# Side-chain swaps in a nanobody against an HTH hxlR-type protein

The target was an HTH hxlR-type domain-containing protein from Flavobacteriia.

Target sequence: MLDFEFRSHCPISSALDIFGDKWSLVIIRDLFIGINTYSDFLKSPEKISTNILVDRIKKLRSHGILEFKRDVNDNKIKYYYLTDSGIDLFPMIMNLSLWSRKHLHVEPGPFSKRDYALIDLNGLDSFLKETTSKYIKTRETILN

Starting nanobody, numbered sequentially along the chain: EVQLVESGGGLVQAGGSLRLSCVASGIDIEDSDLAWYRQPPGNERDWVATIVGGITVSADSVKGRFTVSRDNAKNTLYLQMNSLEPEDTATYYCWDDYLRIWGQGTLVTVSS

The two are predicted to dock like this:
Amino acid sequence: MLDFEFRSHCPISSALDIFGDKWSLVIIRDLFIGINTYSDFLKSPEKISTNILVDRIKKLRSHGILEFKRDVNDNKIKYYYLTDSGIDLFPMIMNLSLWSRKHLHVEPGPFSKRDYALIDLNGLDSFLKETTSKYIKTRETILN
Amino acid sequence: EVQLVESGGGLVQAGGSLRLSCVASGIDIEDSDLAWYRQPPGNERDWVATIVGGITVSADSVKGRFTVSRDNAKNTLYLQMNSLEPEDTATYYCWDDYLRIWGQGTLVTVSS
């Protein structure tokens, strides 16, 4: 199903062909923090539209970054979750956040302030390991 | 059902102390990443202090004055607030980062 043609053989360019828009990494961020339904994605402060959200979910799924499972009792409910490929994007997303912290001089939101305090105390590698482990447990809850 | 219920708020004079409690039900707080946030009147909610895996961190604005702790036997998270300032006036909320739930909040008013 992947008739996707990359602009070049540059791995950076190839990755940007998949998630280099202003919405894809926000959706992945939301999954890491436990937002996992269509309706909850629409509540994100970036104000993603329904048309864009549908398109980006389809694209990320077609590239194996996220999947969903339907609720056992209500087939209308989908719980989205990150694949292992999607989880492997987390270090890059956090380095993007740290770049913004260093260079953009804007007041971070309260969850980012918390994350930065933990990173400053224990280092980025420890924070990534802890957050990844927490997310994997969340995904187990969805899949079981 | 999972609930977080804050208590211990009230009116206190500047320089005073207050201890907030957040009682959890439906979860074991020992297994949770818990935090305190506060919302000053007319402002957005802001981070205060967090306990993760027995490690605590606090926002710069409260560092050295506020201490987060927990009592696993009582399933309760605490915020000890010392040397209170009028700028600490806010509704204080307990937050569970794993479940992404808030408590109802408890109001702290610090008079000058």

All structures and binding effects described here were computed, not measured.

## Round 1: Ile55Thr+Ser58Tyr

With Ile55Thr+Ser58Tyr in CDR2, the binder was predicted to bind the target more avidly. Binder Ile55 had grazed target Leu121, and the smaller, more polar threonine lightly touched target Leu118, Leu121 and Asn122. Position 58 made no lasting contact before or after. These faint contacts did not explain the gain, and neither swap could be credited alone. Both were carried forward.

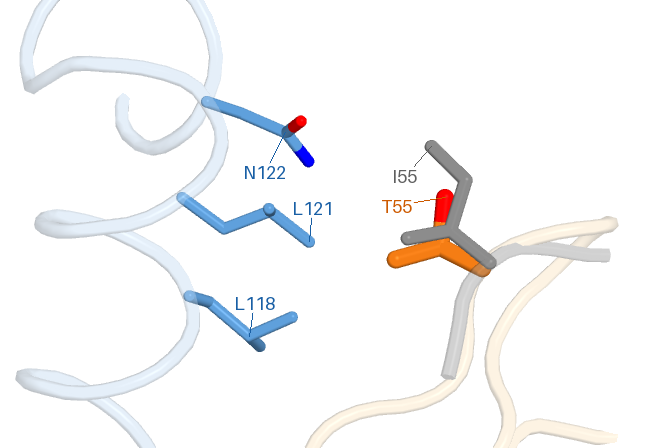
Binder Ile55Thr, with the old side chain in gray, the new one in orange and target Leu118, Leu121 and Asn122 in blue. Throughout, dashed lines are the polar contacts of just the one model drawn; the text goes by what most predictions agree on, which may be fewer bonds.

## Round 2: Val57Lys+Asp97Gln

The Val57Lys+Asp97Gln variant was expected to bind far more weakly than the best design so far. Binder Val57 in CDR2 had rested on target Ala117, Leu118 and Leu121, while Asp97 in CDR3 had formed salt bridges with target Arg114 and Lys134. The variant could not be placed reliably, so its contacts were unknown. Putting a charge on a hydrophobic patch and removing one beside basic residues were both plausible causes. The pair was dropped.

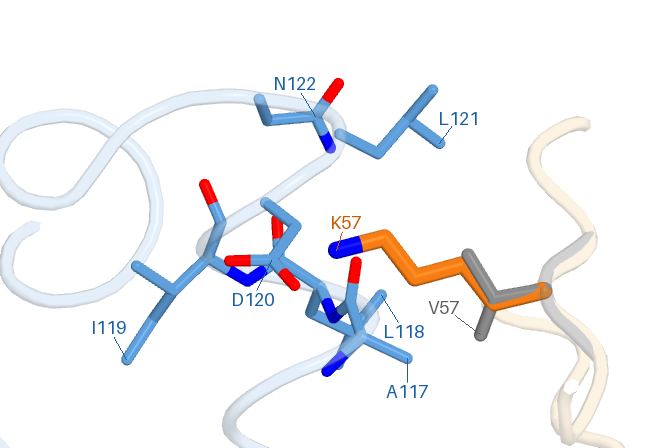
Binder Val57Lys, laid onto the earlier design's pose, near target Ala117, Leu118 and Leu121.

## Round 3: Asp97Trp

The modelled interface for Asp97Trp was likely worse than that of the best design so far. Tryptophan lay against target Ile33 but gave up the salt bridges to target Arg114 and Lys134. The new hydrophobic contact apparently could not repay the lost charge pairing, and aspartate stayed.

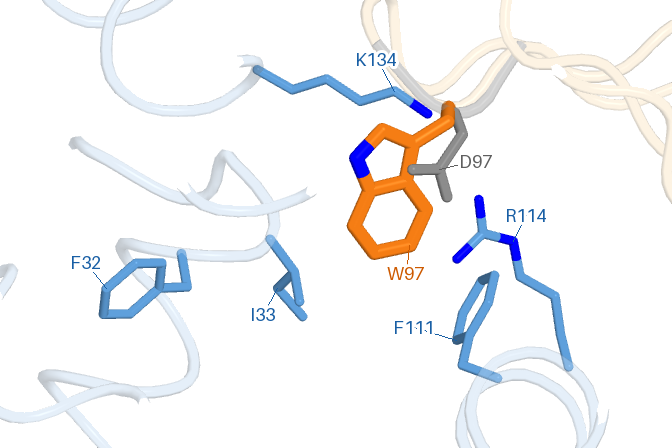
Binder Asp97Trp among target Phe32, Ile33, Phe111, Arg114 and Lys134.

## Round 4: Thr50Asp+Trp95Tyr

With Thr50Asp+Trp95Tyr, predicted binding was far less avid, and neither swap was kept. In CDR2, binder position 50 went from packing against target Arg114 to forming a salt bridge with it. In CDR3, Tyr95 still met target Phe111, as tryptophan had, and binder Arg100 gained a hydrogen bond to the backbone of target Phe32.

The contacts alone did not explain the loss. Tyrosine may have covered the phenylalanine less fully, or stripping water from the aspartate may have cost more than its salt bridge returned.

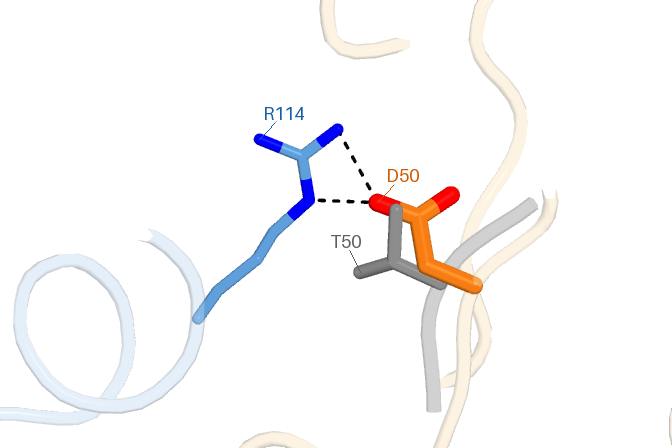
Binder Thr50Asp beside target Arg114.

## Round 5: Trp95Tyr+Arg100Thr

Compared with the best design so far, Trp95Tyr+Arg100Thr was expected to bind much more weakly. Tyr95 again met target Phe111. Binder Arg100 in CDR3 had lain along the target loop of Ile33, Gly34 and Ile35, hydrogen-bonding to the Ile33 backbone. Threonine lost that bond and only brushed the loop, and binder framework residue Asp46 stopped packing against target Lys113. Shorter reach at position 100 probably mattered, although Trp95Tyr may have shared the blame. Both were discarded.

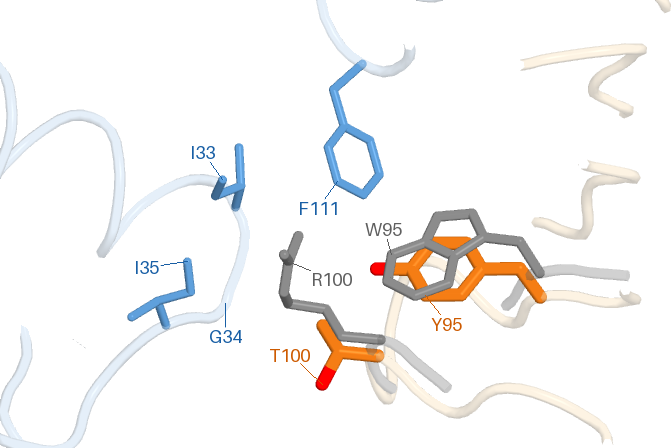
Binder Trp95Tyr+Arg100Thr with target Ile33, Gly34, Ile35 and Phe111.

## Round 6: Asp33Ser

For Asp33Ser, the computed interface was likely poorer than that of the best design so far. Binder Asp33 in CDR1 had formed a salt bridge with target Lys134, whereas serine only skimmed target Arg114 and Lys134. Binder Asp46 also lost its packing on target Lys113. This single swap suggested that a neutral hydroxyl could not stand in for the negative charge, and it was not kept.

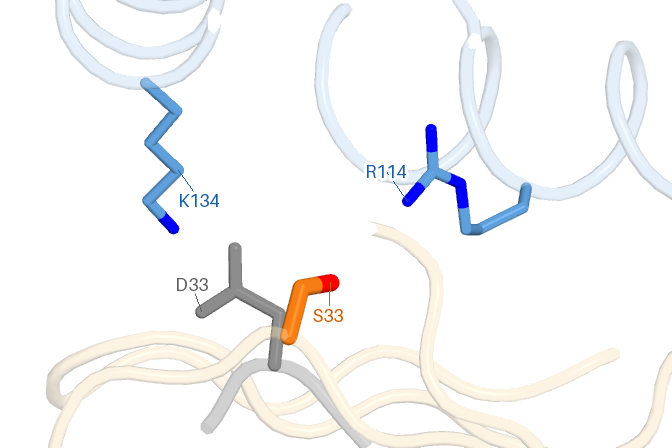
Binder Asp33Ser near target Arg114 and Lys134.

## Round 7: Thr55Ser+Tyr98Leu

With Thr55Ser+Tyr98Leu, the binder was predicted to hold the target less avidly, and the pair was set aside. Serine lost threonine's light touch on target Leu118. In CDR3, binder Tyr98 had leaned on target Lys134 and Thr138, and leucine kept only the lysine contact. Packing between binder Asp46 and target Lys113 disappeared too. Several small losses may have added up.

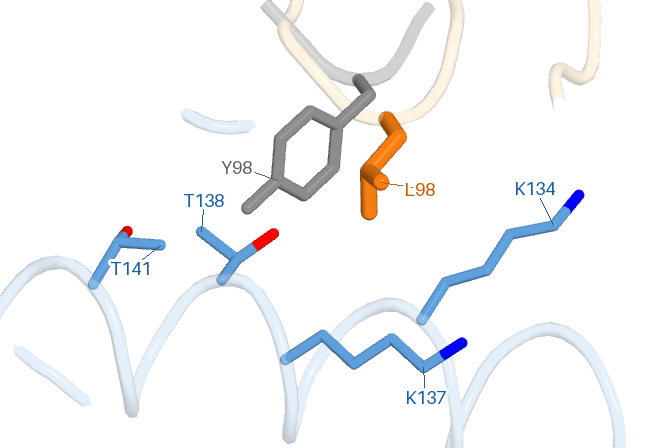
Binder Tyr98Leu with target Lys134, Lys137, Thr138 and Thr141.

## Round 8: Thr55His+Val57Tyr

The Thr55His+Val57Tyr variant was expected to bind far more weakly than the best design so far. Binder Thr55 had sat at the edge of the target patch of Ala117, Leu118 and Leu121, with Val57 packed against it. No dependable bound arrangement emerged for the variant. The two rings may have been too bulky for this stretch of helix, and neither was retained.

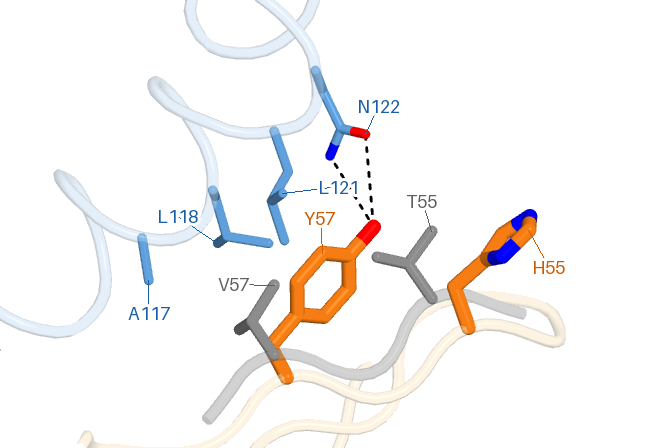
Binder Thr55His+Val57Tyr with target Ala117, Leu118, Leu121 and Asn122.

## Round 9: Asp33Gln+Arg100Ser

The predicted interface for Asp33Gln+Arg100Ser was much worse than that of the best design so far. Glutamine replaced the salt bridge to target Lys134 with glancing contacts to target Arg114, Glu130 and Lys134. Serine kept a hydrogen bond to the backbone of target Ile33 but lost arginine's packing along the loop. Losing charge pairing and packing together probably accounted for the drop, and both swaps were rejected.

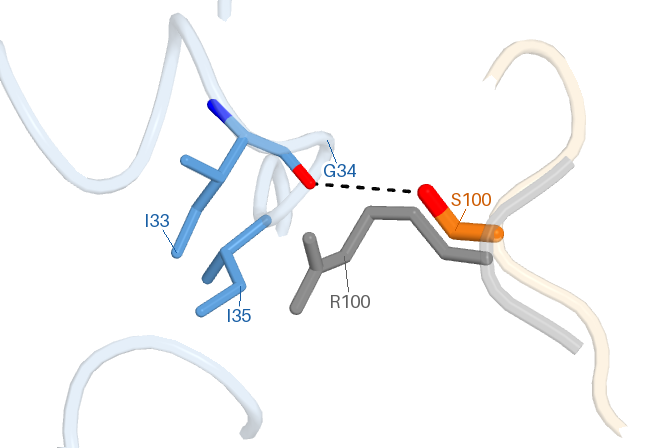
Binder Arg100Ser beside target Ile33, Gly34 and Ile35.

## Round 10: Thr50Val+Tyr98Trp

With Thr50Val+Tyr98Trp, modelled binding was less avid. Valine kept the contact with target Arg114 and added Leu118, while tryptophan stayed on target Lys134 and traded Thr138 for Lys137. Elsewhere, binder Val52 gained packing on target Glu130, but binder Asp33 came near that residue's like charge, and binder Val57 lost target Leu121. The interface seemed to have shifted at a net cost, and the pair was dropped.

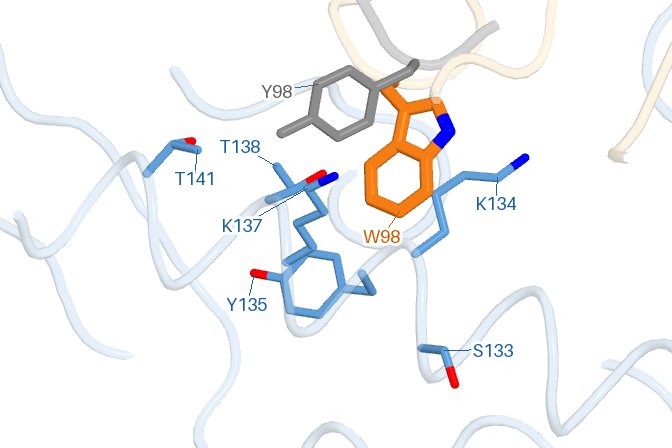
Binder Tyr98Trp near target Lys134, Lys137, Thr138 and Thr141.

## Round 11: Asp33Pro

Asp33Pro was expected to bind more weakly than the best design so far. Proline made only marginal contact with target Lys134 and could not form aspartate's salt bridge. It may also have constrained CDR1, but lost charge was the simplest reading that covered serine and glutamine as well. Aspartate remained.

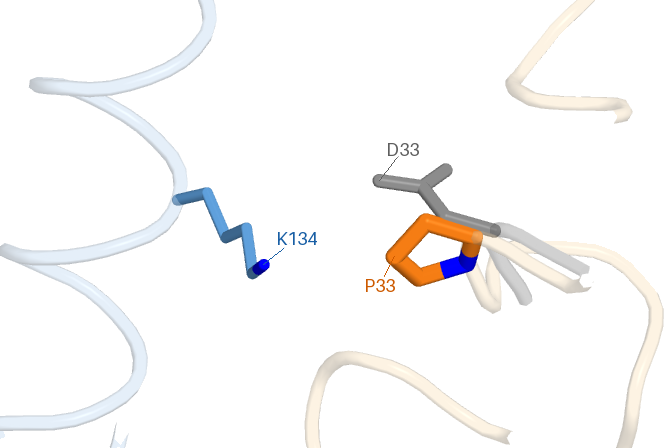
Binder Asp33Pro beside target Lys134.

## Round 12: Thr56Ile+Arg100Ile

The computed interface for Thr56Ile+Arg100Ile likely fell short of the best design so far. Binder position 56 in CDR2 lost its faint contact with target Leu121. Ile100 packed against target Ile33 and Gly34 but lacked arginine's backbone hydrogen bond and its contact with Ile35. A new hydrogen bond from binder Tyr98 to target Thr141 apparently did not compensate, and neither swap was kept.

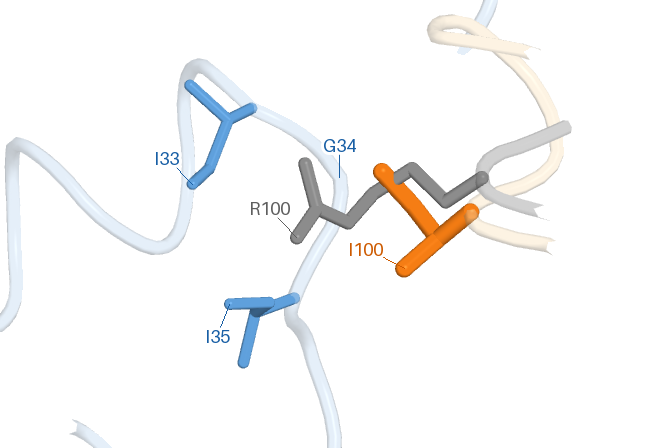
Binder Arg100Ile with target Ile33, Gly34 and Ile35.

## Round 13: Tyr98Asn+Arg100Pro

With Tyr98Asn+Arg100Pro, the binder was predicted to bind far less avidly. Asparagine only grazed target Lys134 and Thr138, where tyrosine had packed. Proline lost the hydrogen bond to target Ile33, scarcely reached that loop and may have distorted CDR3. The pair was discarded, and this round alone could not divide the blame.

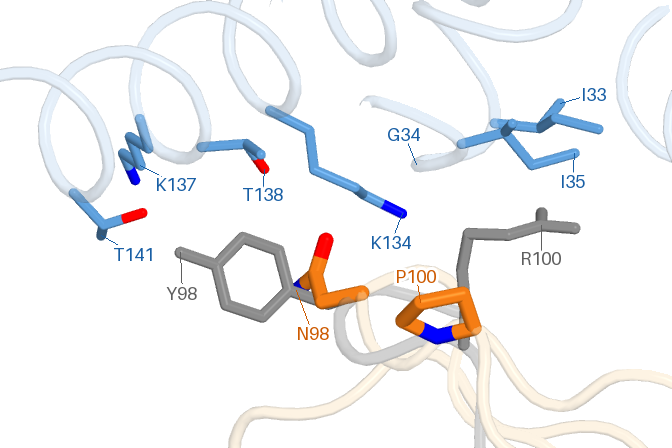
Binder Tyr98Asn+Arg100Pro with target Ile33, Gly34, Ile35, Lys134 and Thr138.

## Round 14: Tyr98Asn

Tyr98Asn alone was expected to bind more tightly than the best design so far, and it was carried forward. Tyrosine's packing on target Lys134 and Thr138 gave way to a light touch on Lys134, which did not itself explain the gain. In this design, however, binder Asp33 bridged both target Arg114 and Lys134, while Asp97 paired with Lys134, so the smaller residue may have let these charges settle differently. The result also pointed to Arg100Pro as the likely liability in round 13.

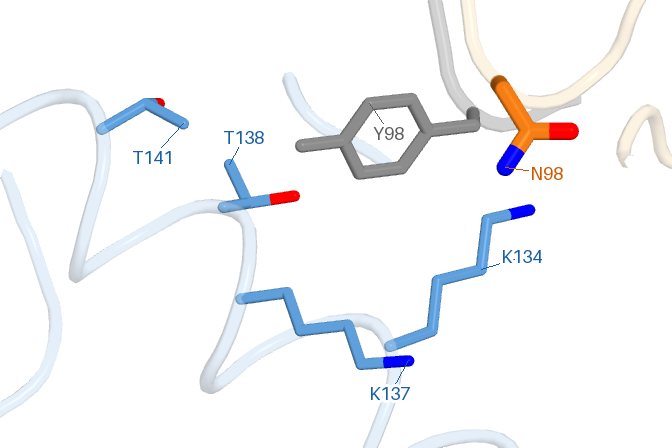
Binder Tyr98Asn near target Lys134, Lys137, Thr138 and Thr141.

## Round 15: Thr55Pro+Val57Ile

The modelled interface for Thr55Pro+Val57Ile was far worse than that of the best design so far. Proline kept a faint contact with target Leu121 but lost Leu118 and Asn122. Isoleucine stayed on target Ala117 and Leu118 but lost Leu121, and binder Asp33 lost its salt bridge to target Arg114. A stiffer backbone or the added bulk may have displaced CDR2. Neither swap was retained.

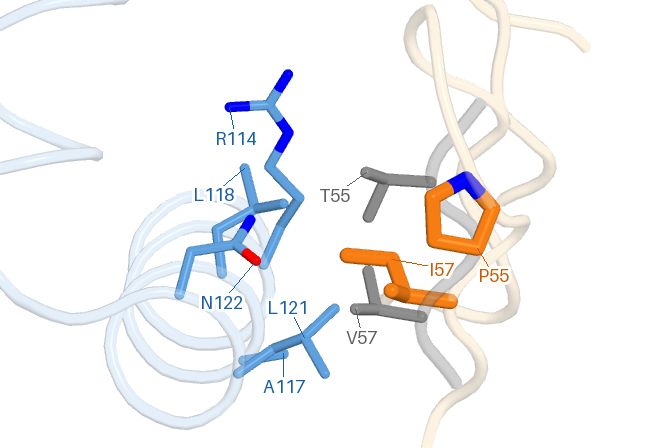
Binder Thr55Pro+Val57Ile with target Arg114, Ala117, Leu118, Leu121 and Asn122.

## Round 16: Asp97Glu

With Asp97Glu, the binder was predicted to bind about as before. The longer glutamate paired with target Arg114 instead of Lys134, while binder Asp33 lost its own bridge to Arg114. Together with the glutamine and tryptophan variants, this suggested that negative charge mattered more here than exact length. Aspartate was kept.

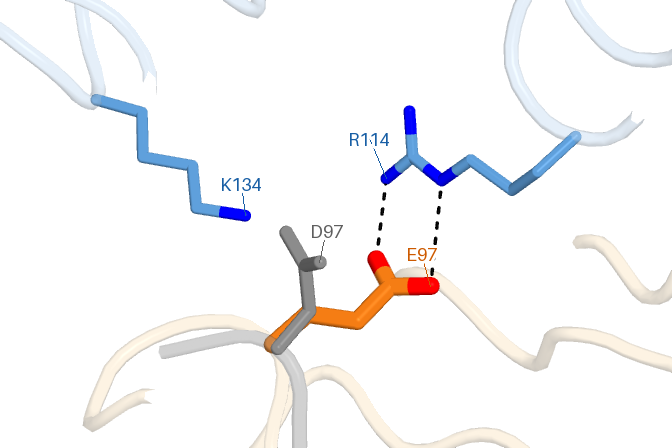
Binder Asp97Glu with target Arg114 and Lys134.

## The design with Ile55Thr+Ser58Tyr+Tyr98Asn

The best design overall carried Ile55Thr+Ser58Tyr+Tyr98Asn. Its predicted binding was far better than that of the start, with moderate confidence in the modelled interface.

Final sequence: EVQLVESGGGLVQAGGSLRLSCVASGIDIEDSDLAWYRQPPGNERDWVATIVGGTTVYADSVKGRFTVSRDNAKNTLYLQMNSLEPEDTATYYCWDDNLRIWGQGTLVTVSS

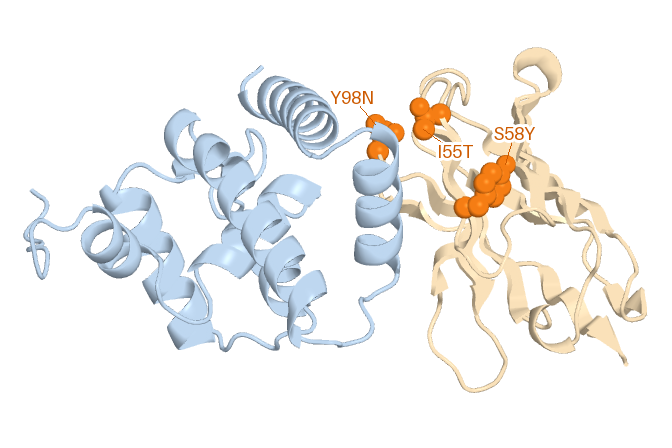
The whole final complex, with the target in pale blue, the binder in pale orange and side chains that differ from the start as orange spheres.

## What the target wanted from a binder

The predictions favored acidic side chains at binder positions 33 and 97, facing target Arg114 and Lys134. They also favored Arg100, the only residue tried there that both packed along the target's Ile33 loop and hydrogen-bonded to its backbone. Compact, hydrophobic Val57 suited target Ala117, Leu118 and Leu121, while Trp95 met target Phe111 and Thr50 met Arg114. Evidence for these last four positions came only from paired swaps.

Binder framework residues Tyr37, Asp46 and Trp47, which were never varied, completed the interface along the target helix from Pro110 to Ala117. At the margins, the predictions preferred small, polar Asn98, and Thr55 together with Tyr58.

They argued against neutralizing either acid at 33 or 97 and, less directly, against shortening Arg100, shrinking Trp95, adding charge or bulk at 57, or placing proline at 33, 55 or 100.